The surface this nanobody covers is a patchwork of loop, strand and helix, mixing nonpolar side chains with polar groups. It belongs to a bacterial ferrous iron transporter FeoA-like domain-containing protein.

The target sequence: MFRNAEETGQSNIRPLSLIKAGENVKLISIAGGQQLQARMLALGLLPGTSMEVLKNRSDGPVIIIVKGSRLVLGRGMSQDIMVC

The starting nanobody: QVQLQESGGGLVQAGGSLRLSCAASGTIGSIELMGWYRQAPGKERELVASIDIDGRPSYADSVKGRFTISRDNAKNTVYLQMNSLKPEDTAVYYCAVFEPSPTVPGRLVRYWGQGTQVTVSS

Predicted starting complex, target first:
Amino acid sequence: MFRNAEETGQSNIRPLSLIKAGENVKLISIAGGQQLQARMLALGLLPGTSMEVLKNRSDGPVIIIVKGSRLVLGRGMSQDIMVC
Amino acid sequence: QVQLQESGGGLVQAGGSLRLSCAASGTIGSIELMGWYRQAPGKERELVASIDIDGRPSYADSVKGRFTISRDNAKNTVYLQMNSLKPEDTAVYYCAVFEPSPTVPGRLVRYWGQGTQVTVSS
Repeated sequence: MFRNAEETGQSNIRPLSLIKAGENVKLISIAGGQQLQARMLALGLLPGTSMEVLKNRSDGPVIIIVKGSRLVLGRGMSQDIMVC
Repeated sequence: QVQLQESGGGLVQAGGSLRLSCAASGTIGSIELMGWYRQAPGKERELVASIDIDGRPSYADSVKGRFTISRDNAKNTVYLQMNSLKPEDTAVYYCAVFEPSPTVPGRLVRYWGQGTQVTVSS
């Protein structure tokens, strides 16, 4: 049986650090500790938030667009942000 | 209440191969995502590969084409086949699994293994 992406709403879960530039994703979960969760809340990044990955080079920060604004996320932070 | 046991690390010559395994045990629900991280001395832990419940892999650029992640859902086990190893691959390798939170709907909980050393000599 194949999972239906629409039915589960969370198929193809990946860490943000592995998302290619140009992809559109939705934030599902934050796997980091309290400080990361507080920082994400302060940036308005909540479960359900849609974002576009603009740049994601392996040796630099991840750059995303959320609600028309550019956000720069550290490599370590992006590894703890789960998206679909 | 998931416990992870890594195996397969060791010392290997540059150009060689190793296969890491990580078995999950305990009270296991649905493992939505499994991954391998590594941490070299003095560096931050980095994610090198992940694989979702449907078996779709993703890789960091530094290992793409050389490493292959796979999972066996019947055994709740994730593997990392590491080929064409380089000295810069030397690190402690950690497996991780992600399950839905039992208490917070929509949240994933990550469990860590204790790590296995991989050393690549030139």

All structures here are predicted, and every effect on binding is judged from those models rather than measured. Numbering runs sequentially along each chain, without an antibody scheme.

At the outset, the nanobody's CDR1, CDR2 and framework cover the target's Ile13, Pro15 and Leu18, and the framework backbone hydrogen-bonds to target Gln79. CDR3 reaches target Ser29, Ala31, Asp80 and Met82. Each step mutates the nanobody and compares it with the reference, the best design so far.

The first step is Glu32→Leu in CDR1, where the glutamate lies against the target's Ile13. The variant is expected to be a stronger binder and becomes the reference. Leucine keeps that contact, plausibly suiting a nonpolar neighbor better than a charged group does. Binder Gly106 also gains a backbone hydrogen bond to target Ser29.

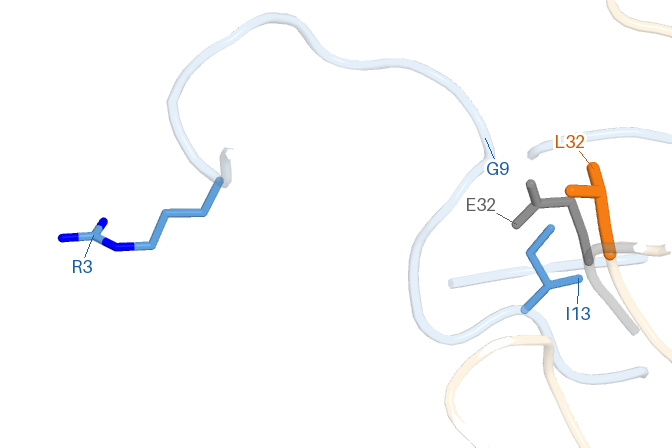
Glu32→Leu near target Arg3, Gly9 and Ile13, with the old side chain gray, the new one orange and target residues blue. Only one of the repeated predictions is pictured each time, with dashes for its possible hydrogen bonds; the text follows the consensus of the predictions, so the two can differ.

Next come Ser101→Asn, Gly106→His and Arg107→Val in CDR3. Ser101 has no lasting contact, Gly106 bonds to target Ser29, and Arg107 grazes target Ser29, Ile30 and Gln37. Together they are predicted to be severely damaging. The nanobody shifts: Asn101 bonds to the backbone of target Arg70, while His106 and Val107 find no stable partner.

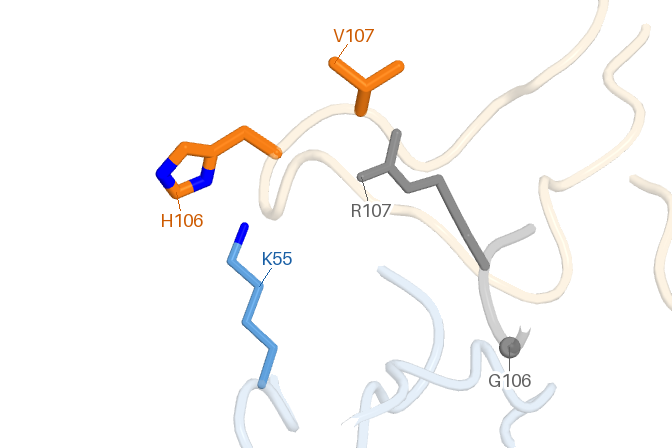
Arg107→Val and Gly106→His with target Lys55, the old binder overlaid on the new pose.

Leu33→Trp and Ser58→Gln alter a CDR1 leucine resting on target Ile13 and Pro15 and a CDR2 serine touching target Arg14 and Leu18. A much weaker binder is expected. No reliable placement emerges, perhaps because one or both larger side chains crowd the interface.

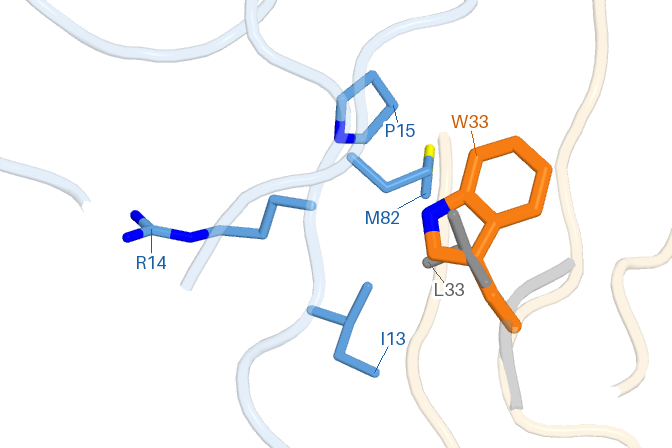
Leu33→Trp beside target Ile13, Arg14, Pro15 and Met82.

Gly106→His is then tried alone, at the glycine whose backbone bonds to target Ser29. The mutation is predicted to be damaging. The nanobody sits differently and the histidine holds no lasting contact, suggesting that this reference does not readily accommodate it.

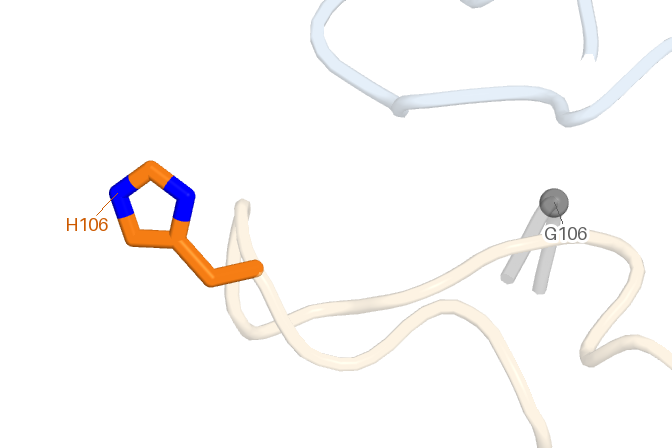
Gly106→His, the old binder overlaid on the new pose, with no target residue close enough to draw.

The following step combines Leu33→Lys, Ser50→Lys and Arg110→Ser. Leu33 covers target Ile13 and Pro15, and Ser50 also meets Pro15. Arg110 forms a salt bridge with target Asp80 and bonds to the backbone of target Ala31. This combination is predicted to be highly damaging, and its docking is uncertain. Placing charges on a nonpolar patch and removing a salt bridge could both contribute.

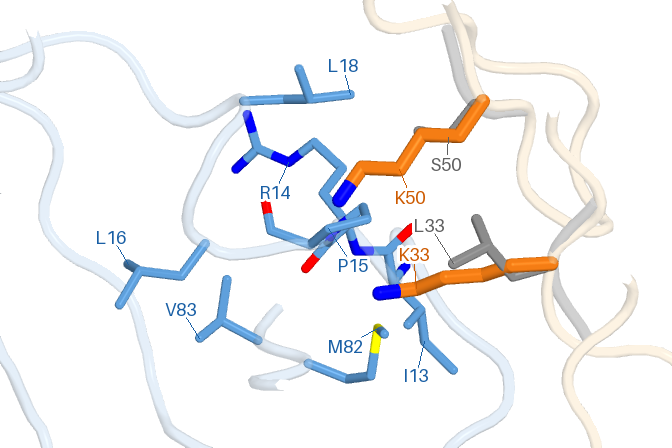
Leu33→Lys and Ser50→Lys near target Ile13, Pro15 and Leu18, overlaid on the earlier pose.

Arg110→Leu changes only the residue linked to target Asp80 and Ala31. The result is expected to be a far weaker binder, with no dependable pose. Leucine offers neither a charge nor a side-chain hydrogen bond, so polar anchoring here probably matters.

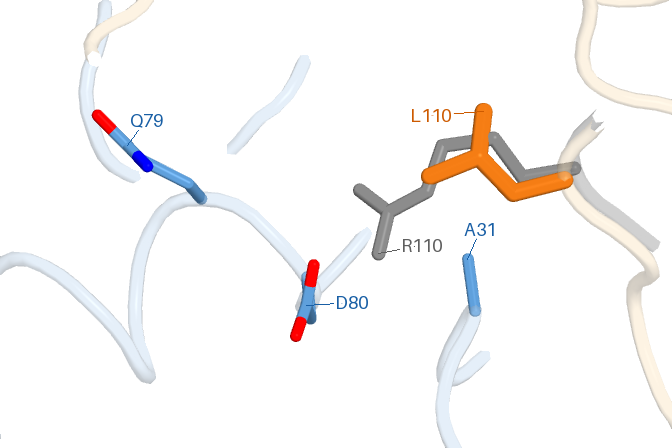
Arg110→Leu near target Ala31, Gln79 and Asp80, overlaid on the earlier pose.

Ser50→Lys, Phe98→Leu and Arg110→Tyr replace the serine on target Pro15, the phenylalanine against target Ala31 and Met82, and the partner of target Asp80. The set is predicted to be very damaging. The complex cannot be modelled with confidence; losing the positive charge at 110 may be enough to explain this, so little is learned about the other positions.

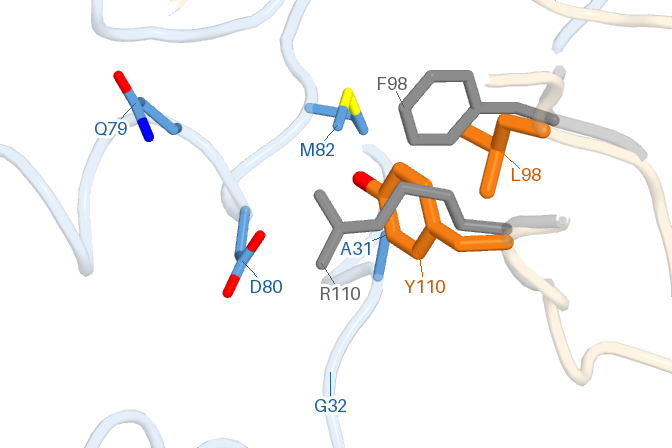
Arg110→Tyr and Phe98→Leu near target Ala31, Asp80 and Met82, overlaid on the earlier pose.

In CDR2, Asp52→Leu replaces an aspartate lying against target Asn12. This variant is expected to be a much weaker binder and has no well-defined position on the target. A nonpolar side chain may be a poor match for this loop's polar groups.

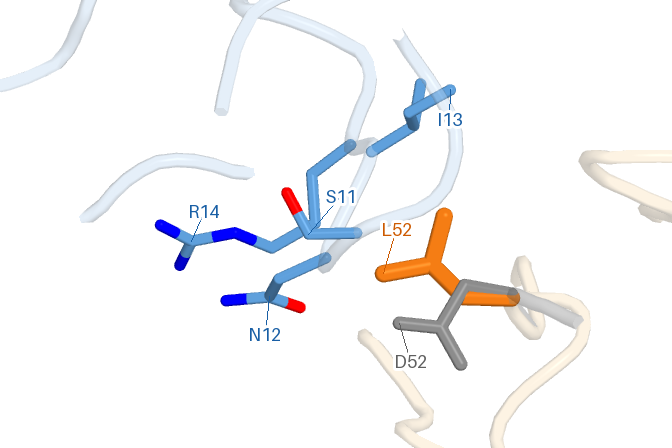
Asp52→Leu near target Ser11, Asn12, Ile13 and Arg14, overlaid on the earlier pose.

Nearby, Ile53→Leu and Arg56→Glu change residues that only brush target Gln10 and Asn12, respectively. The pair is predicted to be damaging. Leu53 settles against target Ser11, but Glu56 has no consistent partner, and binder Gly106 loses its bond to target Ser29. The charge reversal could be responsible, though it is not tested alone.

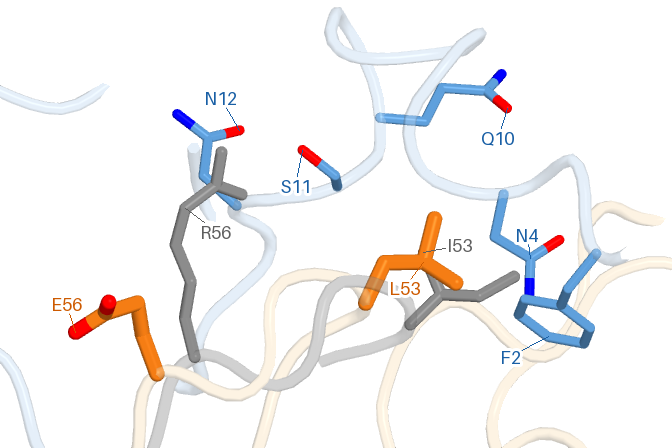
Ile53→Leu and Arg56→Glu near target Gln10, Ser11 and Asn12.

Asp54→Gly, at a position without regular target contact, is paired with Arg110→Lys, at the link to target Asp80 and Ala31. The prediction is that they are advantageous, and both pass into the reference. Lysine keeps the salt bridge without the bond to Ala31, suggesting that charge is the key feature. Binder Leu108 trades its backbone bond to target Ser29 for one to target Ile30, and binder Leu33 reaches target Met82, while Leu32 and Gly106 lose their contacts. Neither mutation can be credited separately.

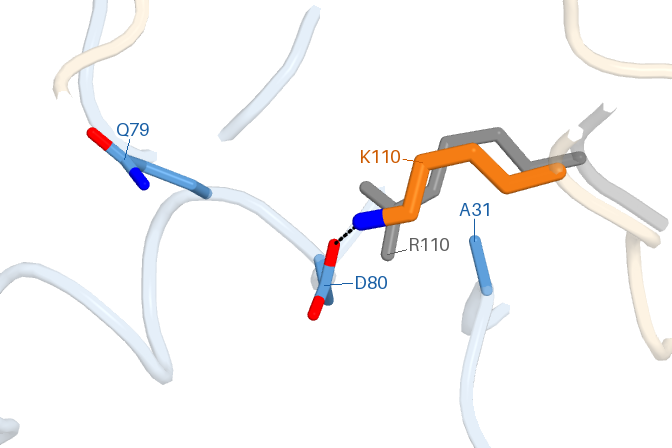
Arg110→Lys beside target Ala31, Gln79 and Asp80.

Leu33→Tyr enlarges the side chain now touching target Pro15 and Met82. It is predicted to be severely damaging, leaving no trustworthy model of the complex. Together with the tryptophan and lysine variants, this suggests a site suited to a compact nonpolar residue.

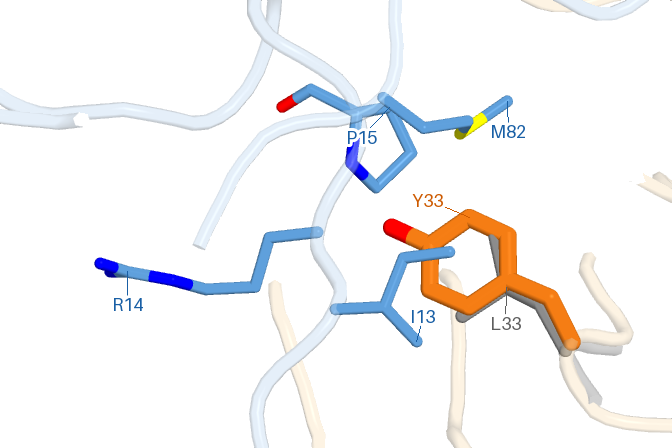
Leu33→Tyr near target Ile13, Pro15 and Met82, overlaid on the earlier pose.

With Ser50→Ile, the step again concerns a neighbor of target Pro15. A weaker binder is expected. Isoleucine still meets the proline, but binder Leu33 loses it, binder Ser58 leaves target Leu18, and binder Arg107 stops bonding to target Gln37. The added bulk seems to displace neighbors, outweighing new CDR3 contacts with target Ser29 and Ile30.

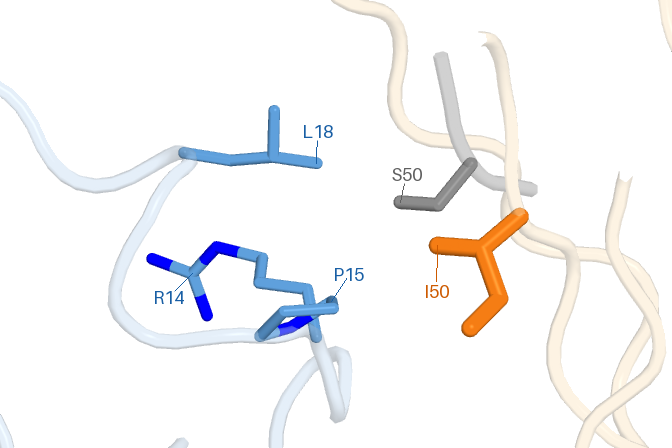
Ser50→Ile beside target Arg14, Pro15 and Leu18.

Next are Ser58→Ala, Gly106→His and Arg107→Val. Ser58 touches target Leu18, Gly106 skims target Ile28, Ser29 and Ile30, and Arg107 hydrogen-bonds to target Gln37. This design is expected to be a stronger binder and takes over as the reference. Ala58 meets target Arg14 as well as Leu18, and Val107 rests on Gln37. His106 bonds to the Ile28 backbone, lies against Ser29 and target Pro47, and pairs its own backbone with that of Ile30. Binder Asp52 and Arg56 gain bonds to the target backbone.

The same histidine was predicted to be damaging earlier, both alone and in a set with Val107. Its effect therefore seems to depend on context, perhaps on Ala58 or on the CDR3 contacts that changed with Gly54 and Lys110.

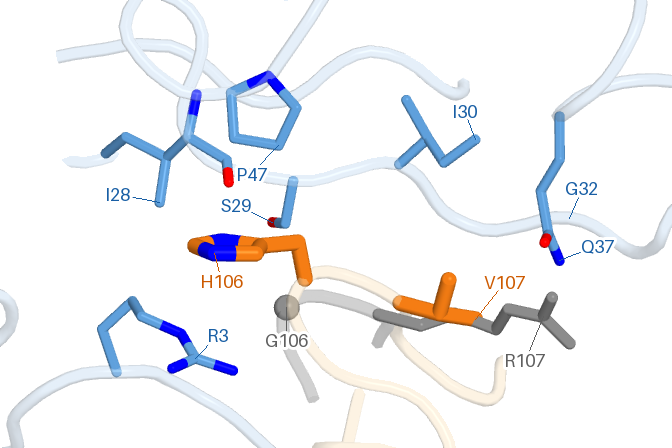
Gly106→His and Arg107→Val near target Ile28, Ser29, Ile30, Gln37 and Pro47.

Ile53→Ser, Arg56→Asn and Val104→Ile follow. Ile53 grazes target Gly9, and Val104 grazes target Gln37; Arg56 bonds to the backbone of target Gly9 and Ser11 and touches target Asn12. The set is predicted to be tolerated, with no gain, so the reference stays. Ser53 has no stable contact, and Asn56 and Ile104 make only glancing ones, suggesting that the arginine's bonds are dispensable.

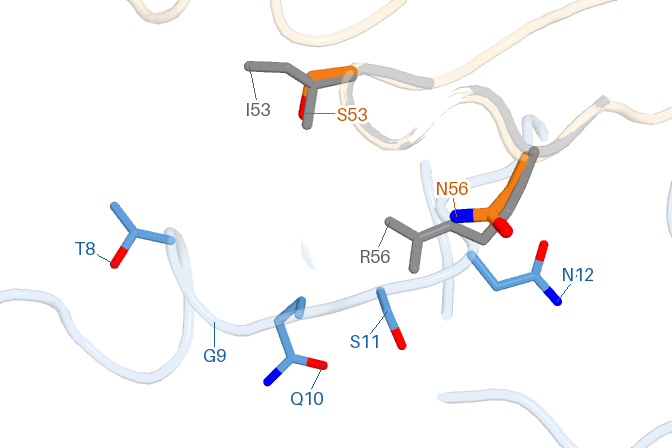
Arg56→Asn and Ile53→Ser along target Thr8 to Asn12.

Ile53→Ser alone revisits the light contact with target Gly9. Predicted binding is essentially unchanged, and the reference is kept. Serine bonds to the backbone of target Thr8, but this may be worth little where water competes for the same groups.

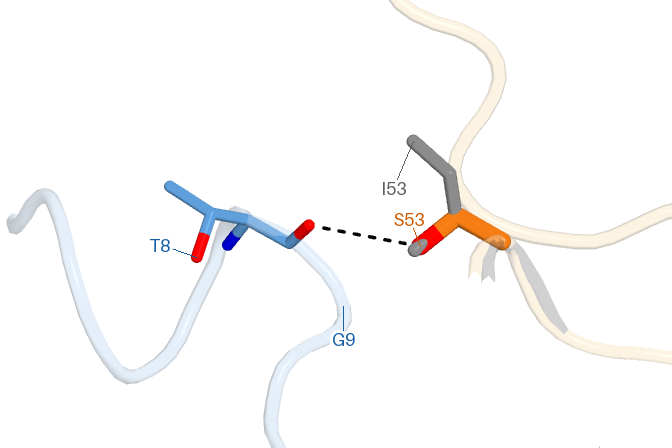
Ile53→Ser beside target Thr8 and Gly9.

Leu32→Glu, Pro105→Val and His106→Gly change two residues currently without lasting contacts, plus the histidine spanning target Ile28, Ser29, Ile30 and Pro47. The variant is expected to be a weaker binder. Glu32 just brushes target Ile13, Val105 finds no partner, and Gly106 keeps only the backbone bond to Ile30. Losing the histidine's contacts is a likely cause, though not an isolated one.

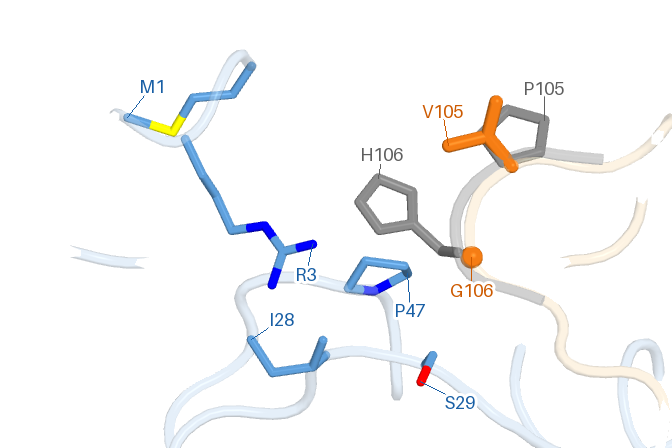
His106→Gly and Pro105→Val near target Ile28, Ser29 and Pro47.

Asp52→Tyr replaces the aspartate that now bonds to the backbone of target Ile13. The mutation is predicted to be highly damaging, and the binding mode becomes uncertain. Like leucine, tyrosine lacks the compact carboxylate that this site appears to favor.

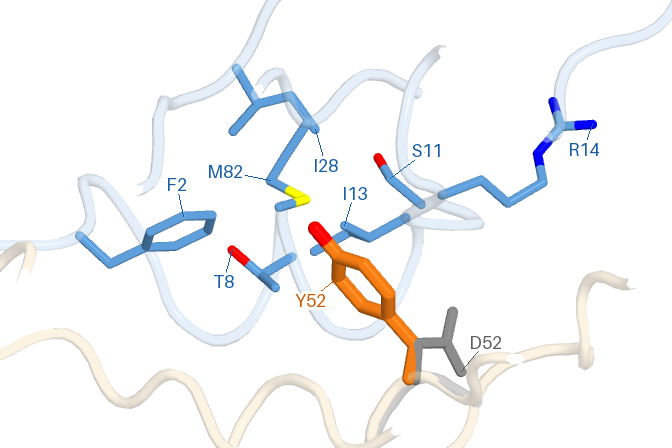
Asp52→Tyr near target Ser11, Ile13 and Arg14, overlaid on the earlier pose.

Arg56→Asn, Ser101→Asn and Val104→Ile alter the arginine engaging target Gly9, Ser11 and Asn12, a serine without steady contact, and the valine skimming target Gln37. They are predicted to be tolerated without improving on the reference, which stands. Asn56 keeps only the Asn12 contact, Asn101 stays unengaged, and Ile104 still skims Gln37. These positions appear fairly permissive.

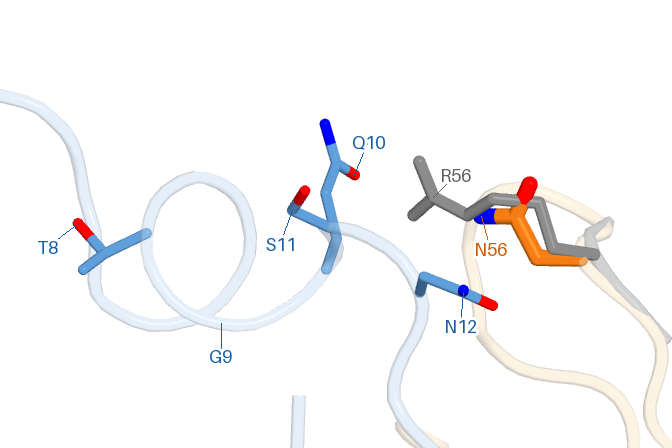
Arg56→Asn near target Gly9, Ser11 and Asn12.

Tyr59→Pro, His106→Asn and Leu108→Ile are made together. Tyr59 grazes target Leu18, and His106 engages target Ile28 to Ile30 and Pro47. Leu108 lies on target Ser29 and Ala31 and shares a backbone bond with Ile30. A far weaker binder is expected, with no convincing placement. Proline might distort the nanobody's backbone, or the CDR3 changes might spoil its fit to the target strand.

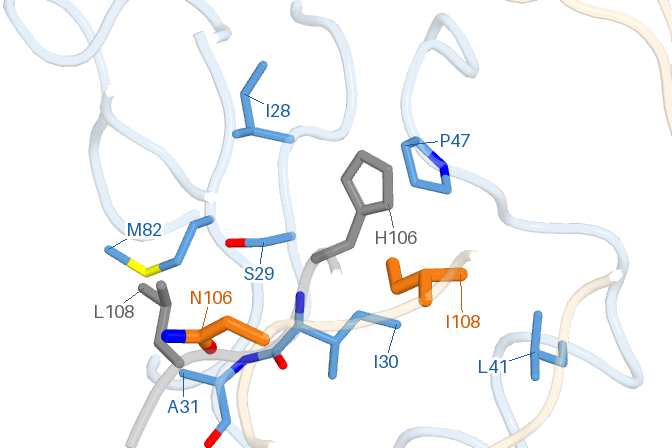
His106→Asn and Leu108→Ile near target Ile28, Ser29, Ile30, Ala31 and Pro47, overlaid on the earlier pose.

The best design overall carries Glu32→Leu, Asp54→Gly, Ser58→Ala, Gly106→His, Arg107→Val and Arg110→Lys. Its interface is confidently modelled, and it is expected to be a much stronger binder than the starting nanobody.

Its sequence: QVQLQESGGGLVQAGGSLRLSCAASGTIGSILLMGWYRQAPGKERELVASIDIGGRPAYADSVKGRFTISRDNAKNTVYLQMNSLKPEDTAVYYCAVFEPSPTVPHVLVKYWGQGTQVTVSS

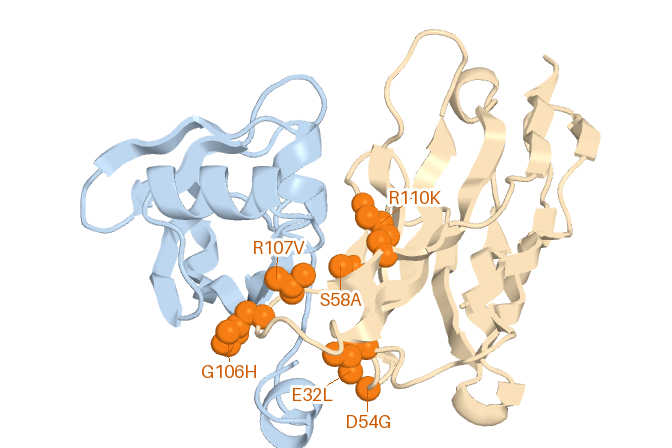
The final complex, with the target pale blue, the binder pale orange and side chains that differ from the start as orange spheres.

For this target, the predictions favor a positive charge at binder position 110 facing target Asp80, and an aspartate at 52 bonding to the target Ile13 backbone. Over the nonpolar patch of target Ile13, Pro15, Leu18 and Met82, they favor leucine at binder position 33 and small residues at 50 and 58. Binder Leu47 and Phe98 complete that cover, though neither is tested alone. Along the target's Ile28 to Ile30 strand, the preferred CDR3 pairs backbone with backbone through His106 and Leu108, with Val107 on target Gln37, but the histidine appears useful only in a compatible setting.

Binder positions 53, 56, 101 and 104 leave some freedom. The predictions argue against aromatic bulk at 33, larger side chains at 50, leucine or tyrosine at 52, and losing the charge at 110.